# Mutating a minibinder against the beta-barrel assembly-enhancing protease

A phenylalanine on one of the target's helices lay at the heart of the site, with nonpolar neighbors around it and charged residues along the rim. The target was the bacterial beta-barrel assembly-enhancing protease, possibly just one domain of it, and the binder was a helical protein of 89 residues. Every structure and binding effect here was computed, and none was measured.

Target sequence: MSESTRRQKLEQMLAQEPDDPFLQYALAIECAAQGDTPTALDWFEKLTREHPDYIPAYYQYGKLLLQLGHQREAEQVLQRGIREAHRAGELHAAEEMEALLTGLA

Starting binder: MKTPKEIAKEGLKAFEELAKELSELAKKVNNESAKRAASKMEKRVEVLKEIVEDNPDPDAVYEFVKAFSSRYLGRYKKLIEELKEELKK

Co-folded model of the target and the binder:
């Protein structure tokens, strides 16, 4: 009980900065790693809704949906991410998400 | 050719150096807002270091460093330059 888990540390930091997209991103990944998939999906949905320009979120959200077998939802999220990456001039991020979509074929 | 793990470790080191520079500049300017920003950066870099050291998947670690950089790199570089300009006055 003497050391905080990474999830607890992220939750404490997020309580101080509730709108920080990296902290939301890291917490979503940590929740998924613990097997708390519903919480991870909730964070990713909120993150992409409230921070549509935070490009890293789309790749990880789509990847999680693919791991769950939610292929249609993953395609929708990744296509959104590709559009946002192009809008931001993040061409390498768009290519990474395109590659993930190509693997669905 | 650099591996994703090597790139991530270099990125972590770069952020550790930025955090140290911001902390030193904040003390020199003696600005409480800058000191709070430096403290927040130190805590964030500590979490990033934990992720880089604990996660055995080098591609996942690389993605974390990229996500960290996407949020913080530009913001902290800009703040550091602003503090350097303040010291010149």
């Amino acid at each position: 009980m003497s050391e905080s888990t990474r999830r607890q540390k992220l939750e404490q930091m997020l309580a101080q900065e509730p709108d920080d997209p990296f902290l939301q991103y890291a917490l979503a990944i940590e929740c998924a790693a613990q097997g708390d998939t519903p919480t991870a999906l909730d964070w990713f949905e909120k993150l992409t809704r409230e921070h549509p320009d935070y490009i890293p979120a789309y790749y990880q959200y789509g990847k999680l949906l693919l791991q769950l077998g939610h292929q249609r939802e993953a395609e929708q999220v990744l296509q959104r991410g590709i559009r946002e990456a192009h809008r931001a001039g993040e061409l390498h991020a768009a290519e990474e998400m395109e590659a993930l979509l190509t693997g669905l074929a | 050719m650099k591996t994703p793990k090597e790139i991530a470790k270099e990125g972590l080191k770069a952020f550790e150096e930025l955090a140290k520079e911001l902390s030193e500049l904040a003390k020199k300017v003696n600005n409480e807002s800058a000191k709070r920003a430096a403290s927040k950066m130190e805590k964030r870099v500590e979490v990033l270091k934990e992720i880089v050291e604990d996660n055995p998947d080098p591609d996942a670690v690389y993605e974390f460093v990229k996500a960290f950089s996407s949020r913080y790199l530009g913001r902290y570089k800009k703040l550091i330059e602003e503090l350097k300009e303040e010291l010149k006055k």

At the start, the binder's third helix surrounded that phenylalanine, Phe22, while its second helix ran past the target's Arg6, Lys9, Met13 and Glu17. Each candidate was made by mutating the running best and was then compared with it.

## Methionine at 43

The first candidate put methionine in place of Lys43, on the second helix, and predicted binding was reduced. The lysine had only grazed the target's Met13, whereas methionine settled against it. On the third helix, however, the binder lost contacts with the target's Tyr54, Pro56 and Glu96, which may have outweighed the local gain. The starting design remained the running best.

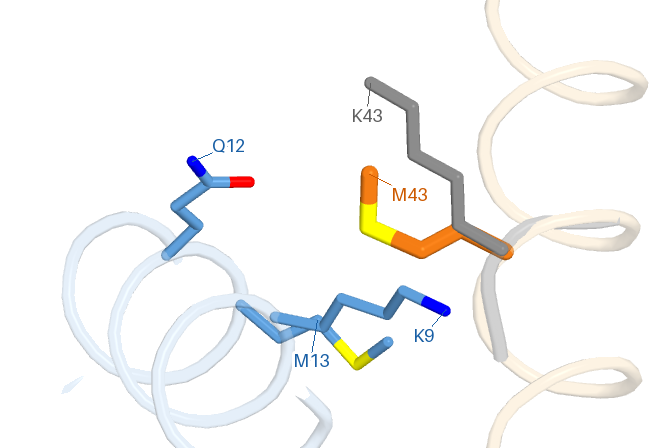
Methionine (orange) in place of Lys43 (gray), with the old binder laid onto the new pose and the target's Lys9, Gln12 and Met13 in blue. Throughout, dashed lines are the polar contacts of just the one model drawn; the text follows the consensus of the predictions, so the two can differ.

## Phenylalanine at 60

With phenylalanine in place of Ala60, on the third helix, predicted affinity increased. Alanine had made no lasting contact, but the ring reached the target's Ile29 and Gln60, probably covering surface that a methyl group had left open. This candidate became the running best.

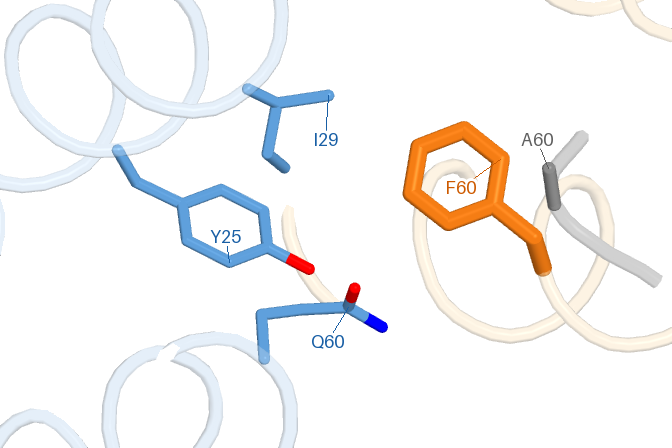
Phenylalanine in place of Ala60, with the target's Tyr25, Ile29 and Gln60.

## Tyrosine at 44, alanine at 60

Tyrosine in place of Arg44, together with alanine in place of Phe60, ranked far worse. On the second helix, position 44 exchanged a salt bridge to the target's Glu17 for packing against its Met13 and Leu23. Alanine gave up the contacts that the ring had just made, which plausibly explained part of the drop. Neither mutation was kept.

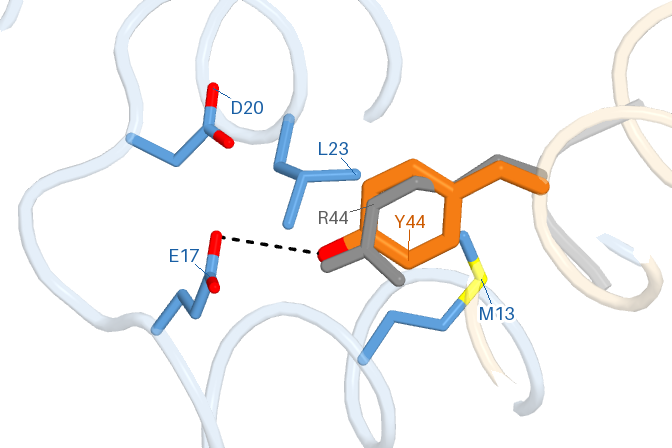
Tyrosine in place of Arg44, with the target's Met13, Glu17, Asp20 and Leu23.

## Leucine at 44, valine at 71

Next came leucine in place of Arg44 and valine in place of Arg71, and predicted binding was improved. The arginines had formed salt bridges with the target's Glu17 and Asp20, respectively. Leucine now lay against the target's Met13, and valine against its Phe22 and Tyr54. Compact nonpolar side chains may have suited these surfaces better than long charged ones, though neither mutation was tried alone. Both were carried forward.

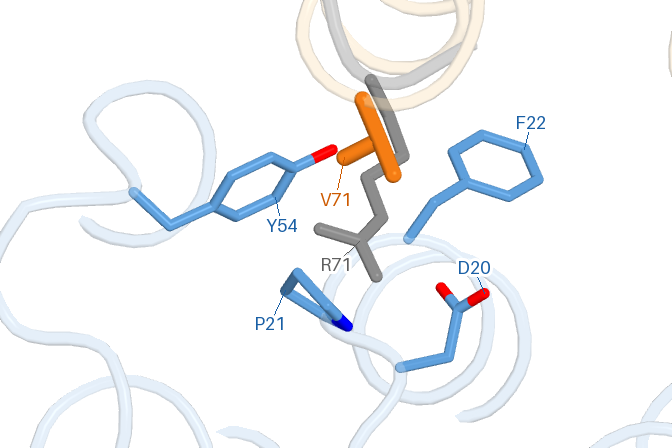
Valine in place of Arg71, with the target's Asp20, Pro21, Phe22 and Tyr54.

## Leucine at 72

Leucine in place of Tyr72, on the third helix, was computed to be strongly unfavorable. Tyrosine had rested against the target's Phe22 and Asp20 while hydrogen bonding to the aspartate. Leucine kept only the Phe22 contact, suggesting that a nonpolar side chain alone was insufficient here. The tyrosine stayed.

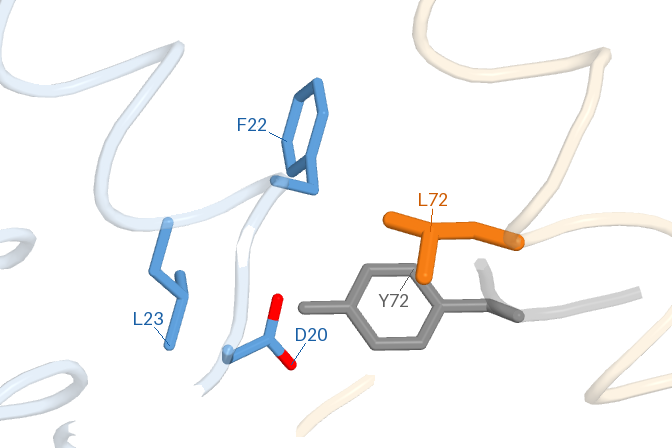
Leucine in place of Tyr72, with the target's Asp20, Phe22 and Leu23.

## Tryptophan at 64, serine at 67

With tryptophan in place of Phe64 and serine in place of Ala67, predicted affinity decreased sharply. Both sat centrally on the third helix. Tryptophan met the same target residues as phenylalanine: Phe22, Tyr25, Ala26 and Ile29. Alanine had fitted against the target's Tyr25 and Pro56, with a backbone hydrogen bond to its Tyr54, but serine merely brushed them. Extra bulk, a hydroxyl in nonpolar surroundings, or both could have been responsible. The pair was discarded.

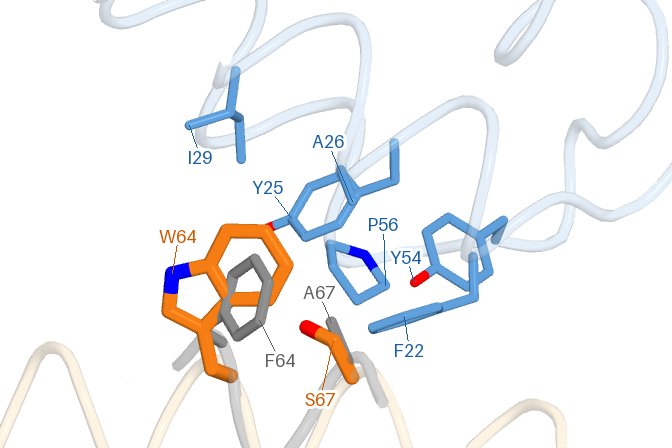
Tryptophan in place of Phe64 and serine in place of Ala67, with the target's Phe22, Tyr25, Ala26, Ile29, Tyr54 and Pro56.

## Aspartate at 50, threonine at 63

Aspartate in place of Glu50 and threonine in place of Glu63 left predicted binding essentially unchanged. From the second helix, Glu50 had formed salt bridges with the target's Arg6 and Lys9, and the shorter aspartate held only Arg6. Position 63 scarcely met the target in either form. The rim seemed to tolerate a shorter acid, and the running best stood.

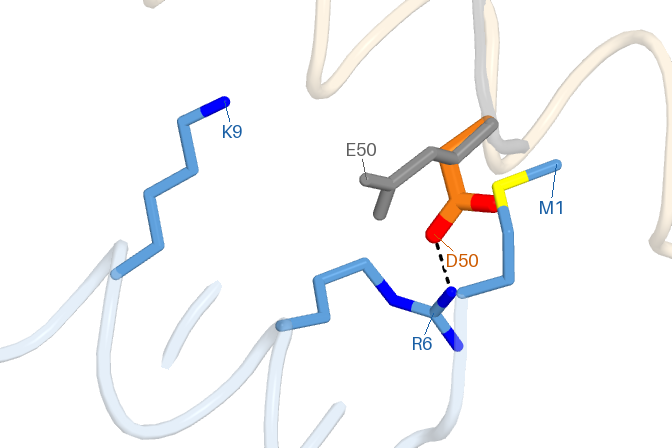
Aspartate in place of Glu50, with the target's Met1, Arg6 and Lys9.

## Aspartate at 50, methionine at 68

A candidate with aspartate in place of Glu50 and methionine in place of Phe68 was expected to be a weaker binder. Aspartate again paired with the target's Arg6 and also reached its Met1. Methionine touched the target's Phe22, as the ring had. Since aspartate had just been tolerated, losing the aromatic contact was the likelier cause. Both mutations were dropped.

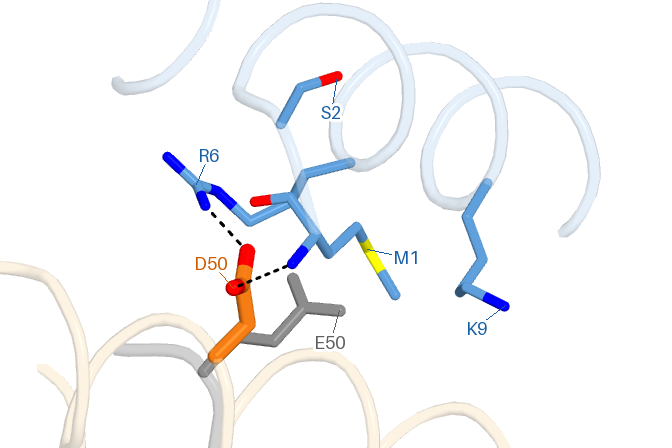
Aspartate in place of Glu50, with the target's Met1, Ser2, Arg6 and Lys9.

## Lysine at 63, phenylalanine at 72

Lysine in place of Glu63, combined with phenylalanine in place of Tyr72, ranked far worse and was set aside. Lysine gained a salt bridge to the target's Glu96 and leaned on its Tyr59. Phenylalanine, lacking only tyrosine's hydroxyl, made no stable contact at all. As with leucine, this pointed to the hydrogen bond with the target's Asp20, although the charge reversal may have contributed.

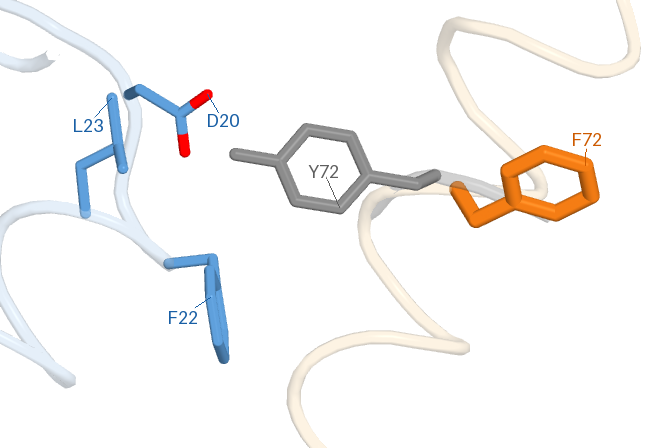
Phenylalanine in place of Tyr72, with the target's Asp20, Phe22 and Leu23.

## Isoleucine at 67

Isoleucine in place of Ala67 greatly reduced predicted binding. It pressed against the target's Phe22, Tyr25 and Pro56, but the backbone hydrogen bond to the target's Tyr54 disappeared. A branched side chain probably kept the helix from approaching as closely as before. Alanine was retained.

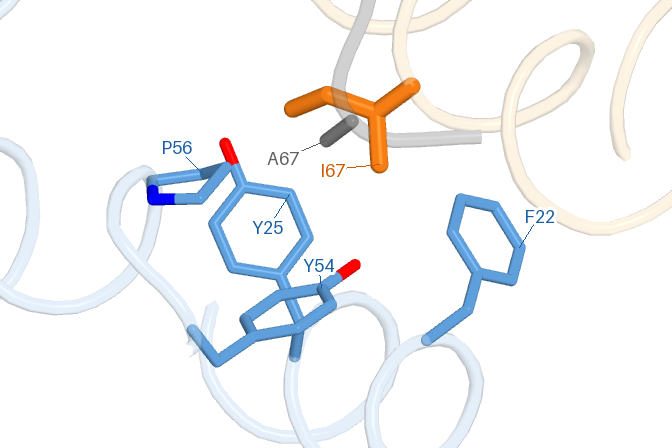
Isoleucine in place of Ala67, with the target's Phe22, Tyr25, Tyr54 and Pro56.

## Tryptophan at 50, alanine at 71

The combination of tryptophan in place of Glu50 and alanine in place of Val71 was computed to be highly unfavorable. Tryptophan spread over the target's Met1, Thr5, Arg6 and Lys9 but could not replace the salt bridges. Alanine still touched the target's Phe22 but fell short of its Tyr54. Either loss could have mattered, and the running best stayed as it was.

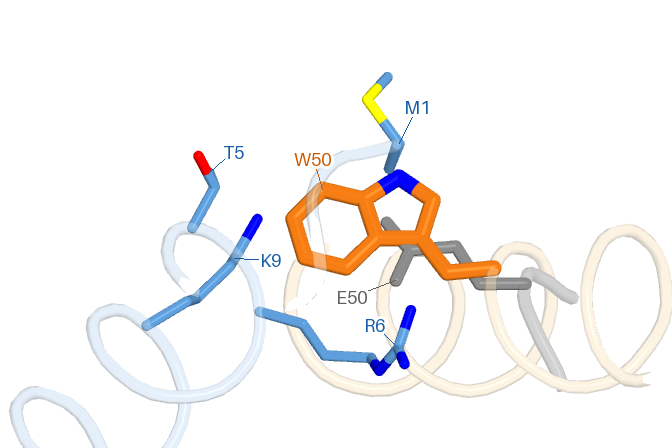
Tryptophan in place of Glu50, with the target's Met1, Thr5, Arg6 and Lys9.

## Arginine at 40, tryptophan at 50

With arginine in place of Lys40 and tryptophan in place of Glu50, predicted affinity decreased. Arginine, on the second helix, preserved lysine's salt bridge to the target's Glu17 and added hydrogen bonds to its Gln16 and Met13 backbone. Tryptophan again removed the acid facing the target's Arg6 and Lys9, which seemed the likelier liability. Neither mutation went forward.

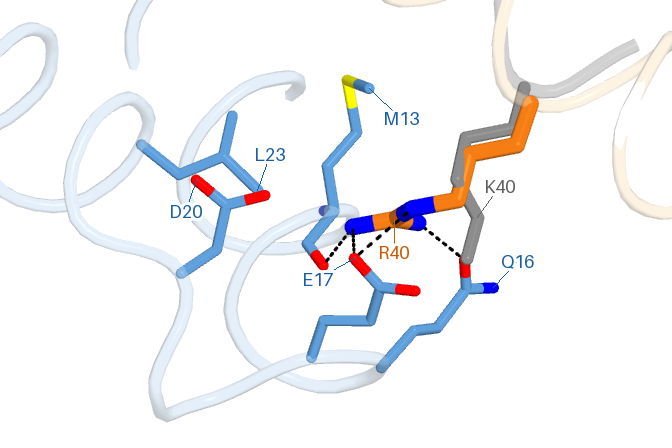
Arginine in place of Lys40, with the target's Met13, Gln16 and Glu17.

## Threonine at 40, tyrosine at 44

Threonine in place of Lys40, along with tyrosine in place of Leu44, ranked worse. Short, neutral threonine lost the salt bridge to the target's Glu17. Tyrosine kept leucine's contact with the target's Met13 and added its Leu23. The missing charge or the larger ring might have explained the decline, and both mutations were abandoned.

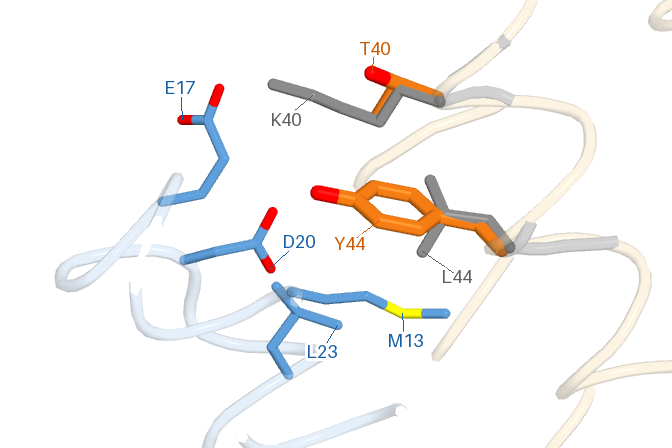
Tyrosine in place of Leu44 and threonine in place of Lys40, with the target's Met13, Glu17, Asp20 and Leu23.

## Isoleucine at 68

The candidate with isoleucine in place of Phe68 was expected to be a much weaker binder. Isoleucine still met the target's Phe22, but the binder's Tyr72 no longer rested against the target's Asp20. Together with the methionine result, this suggested that a flat ring fitted here better than an aliphatic chain. Phenylalanine remained.

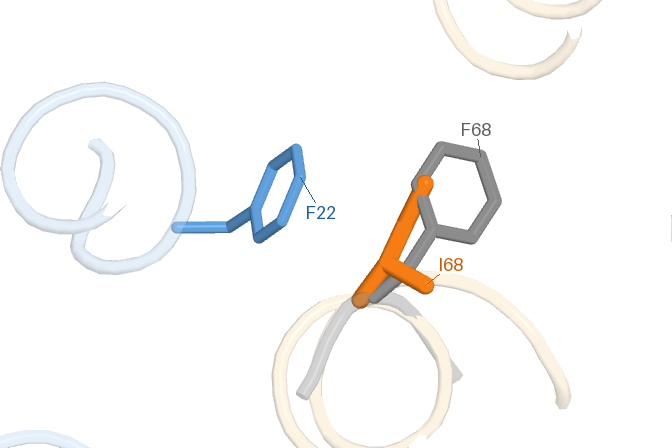
Isoleucine in place of Phe68, with the target's Phe22.

## Tryptophan at 64, arginine at 67

Tryptophan in place of Phe64, this time with arginine in place of Ala67, sharply reduced predicted binding and was rejected. The binder could not be placed reliably on the target, so no contacts could explain the result. Crowding was plausible, since every candidate that enlarged Ala67 ranked far worse.

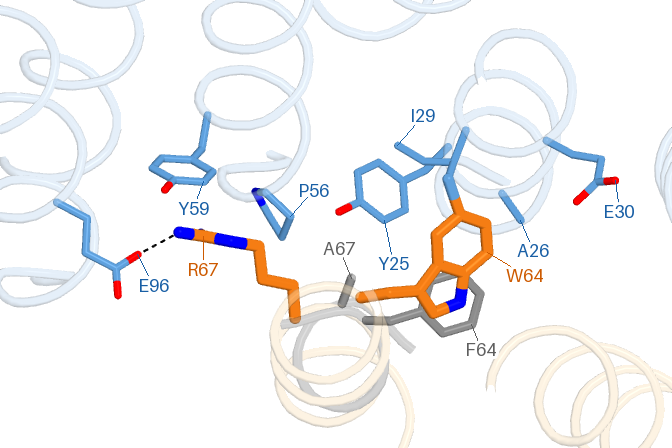
Arginine in place of Ala67 and tryptophan in place of Phe64, with target residues including Tyr25, Ile29, Pro56 and Glu96.

## Methionine at 43, arginine at 70

When methionine in place of Lys43 was joined by arginine in place of Ser70, predicted affinity increased. Methionine kept lysine's contact with the target's Met13 and added its Lys9. On the third helix, serine had hardly reached the target's Tyr54, whereas arginine lay along that ring and Pro56 and formed a salt bridge with the target's Glu90. Arginine seemed the likelier source of the gain, since methionine alone had ranked worse, but that was in a different background. Both mutations entered the running best.

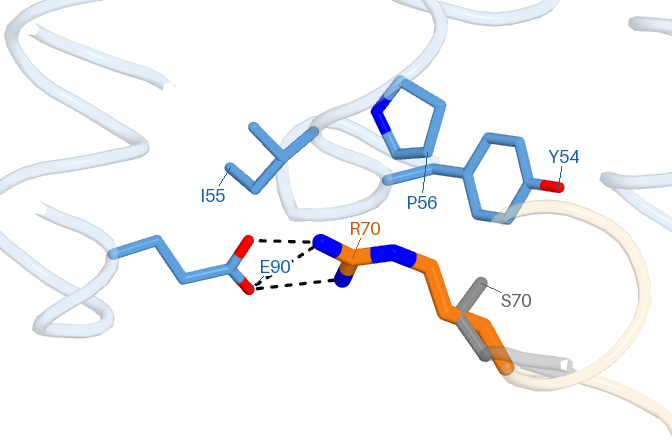
Arginine in place of Ser70, with the target's Tyr54, Ile55, Pro56 and Glu90.

## Isoleucine at 44, tyrosine at 60

Isoleucine in place of Leu44 and tyrosine in place of Phe60 were together computed to be strongly unfavorable. Isoleucine touched the target's Met13 and Phe22, as leucine did by then. Tyrosine kept the target's Ile29 but lost its Gln60, and the binder's Arg75 lost a salt bridge to the target's Glu17. Small changes in shape may have shifted the wider interface. Neither was adopted.

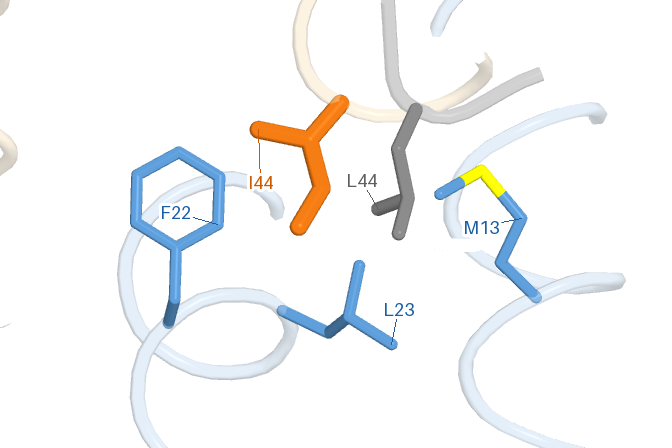
Isoleucine in place of Leu44, with the target's Met13, Phe22 and Leu23.

## Glutamate at 55

With glutamate in place of Asn55, in a binder loop, predicted binding was about the same. Asparagine had made no consistent contact, and glutamate only skimmed the target's Arg6 without forming a salt bridge. The mutation was not kept.

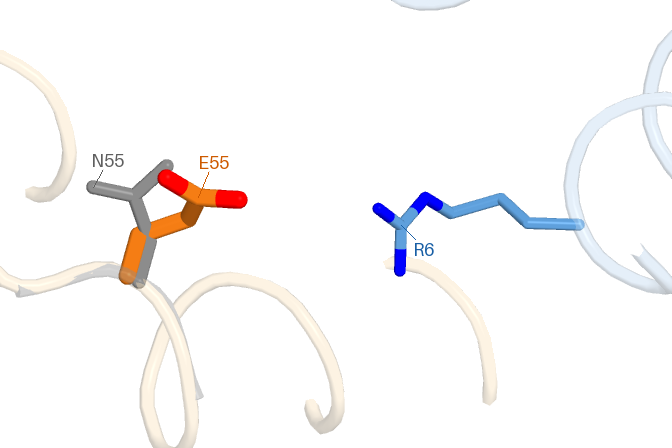
Glutamate in place of Asn55, with the target's Arg6.

## The final design and what the target favored

The best design overall carried methionine in place of Lys43, leucine in place of Arg44, phenylalanine in place of Ala60, arginine in place of Ser70 and valine in place of Arg71. It ranked far better than the start, and its interface was predicted with confidence.

Final binder: MKTPKEIAKEGLKAFEELAKELSELAKKVNNESAKRAASKMEMLVEVLKEIVEDNPDPDFVYEFVKAFSRVYLGRYKKLIEELKEELKK

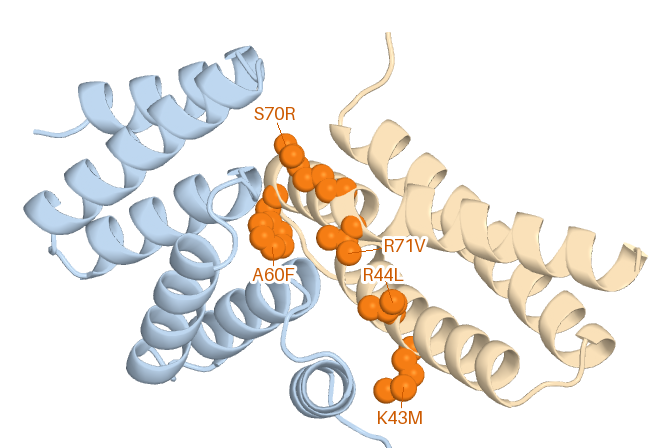
The whole final complex, with the target in pale blue, the binder in pale orange and the side chains that differed from the start as orange spheres.

The predictions favored an aromatic core on the binder's third helix: Phe64 and Phe68 against the target's Phe22, Phe60 reaching its Ile29 and Gln60, and Tyr72 hydrogen bonding to its Asp20. Among those rings they favored a small Ala67, with nonpolar Leu44 and Val71 nearby and Met43 accepted alongside Arg70.

Around the core they favored complementary charges: the binder's Lys40 and Arg75 facing the target's Glu17, an acid at 50 facing its Arg6 and Lys9, and Arg70 facing its Glu90. Several of these preferences rested on paired mutations or on contacts alone. The changes to avoid, by these predictions, were enlarging Ala67, removing the ring at 68 or the hydroxyl at 72, and trading the acid at 50 for bulk.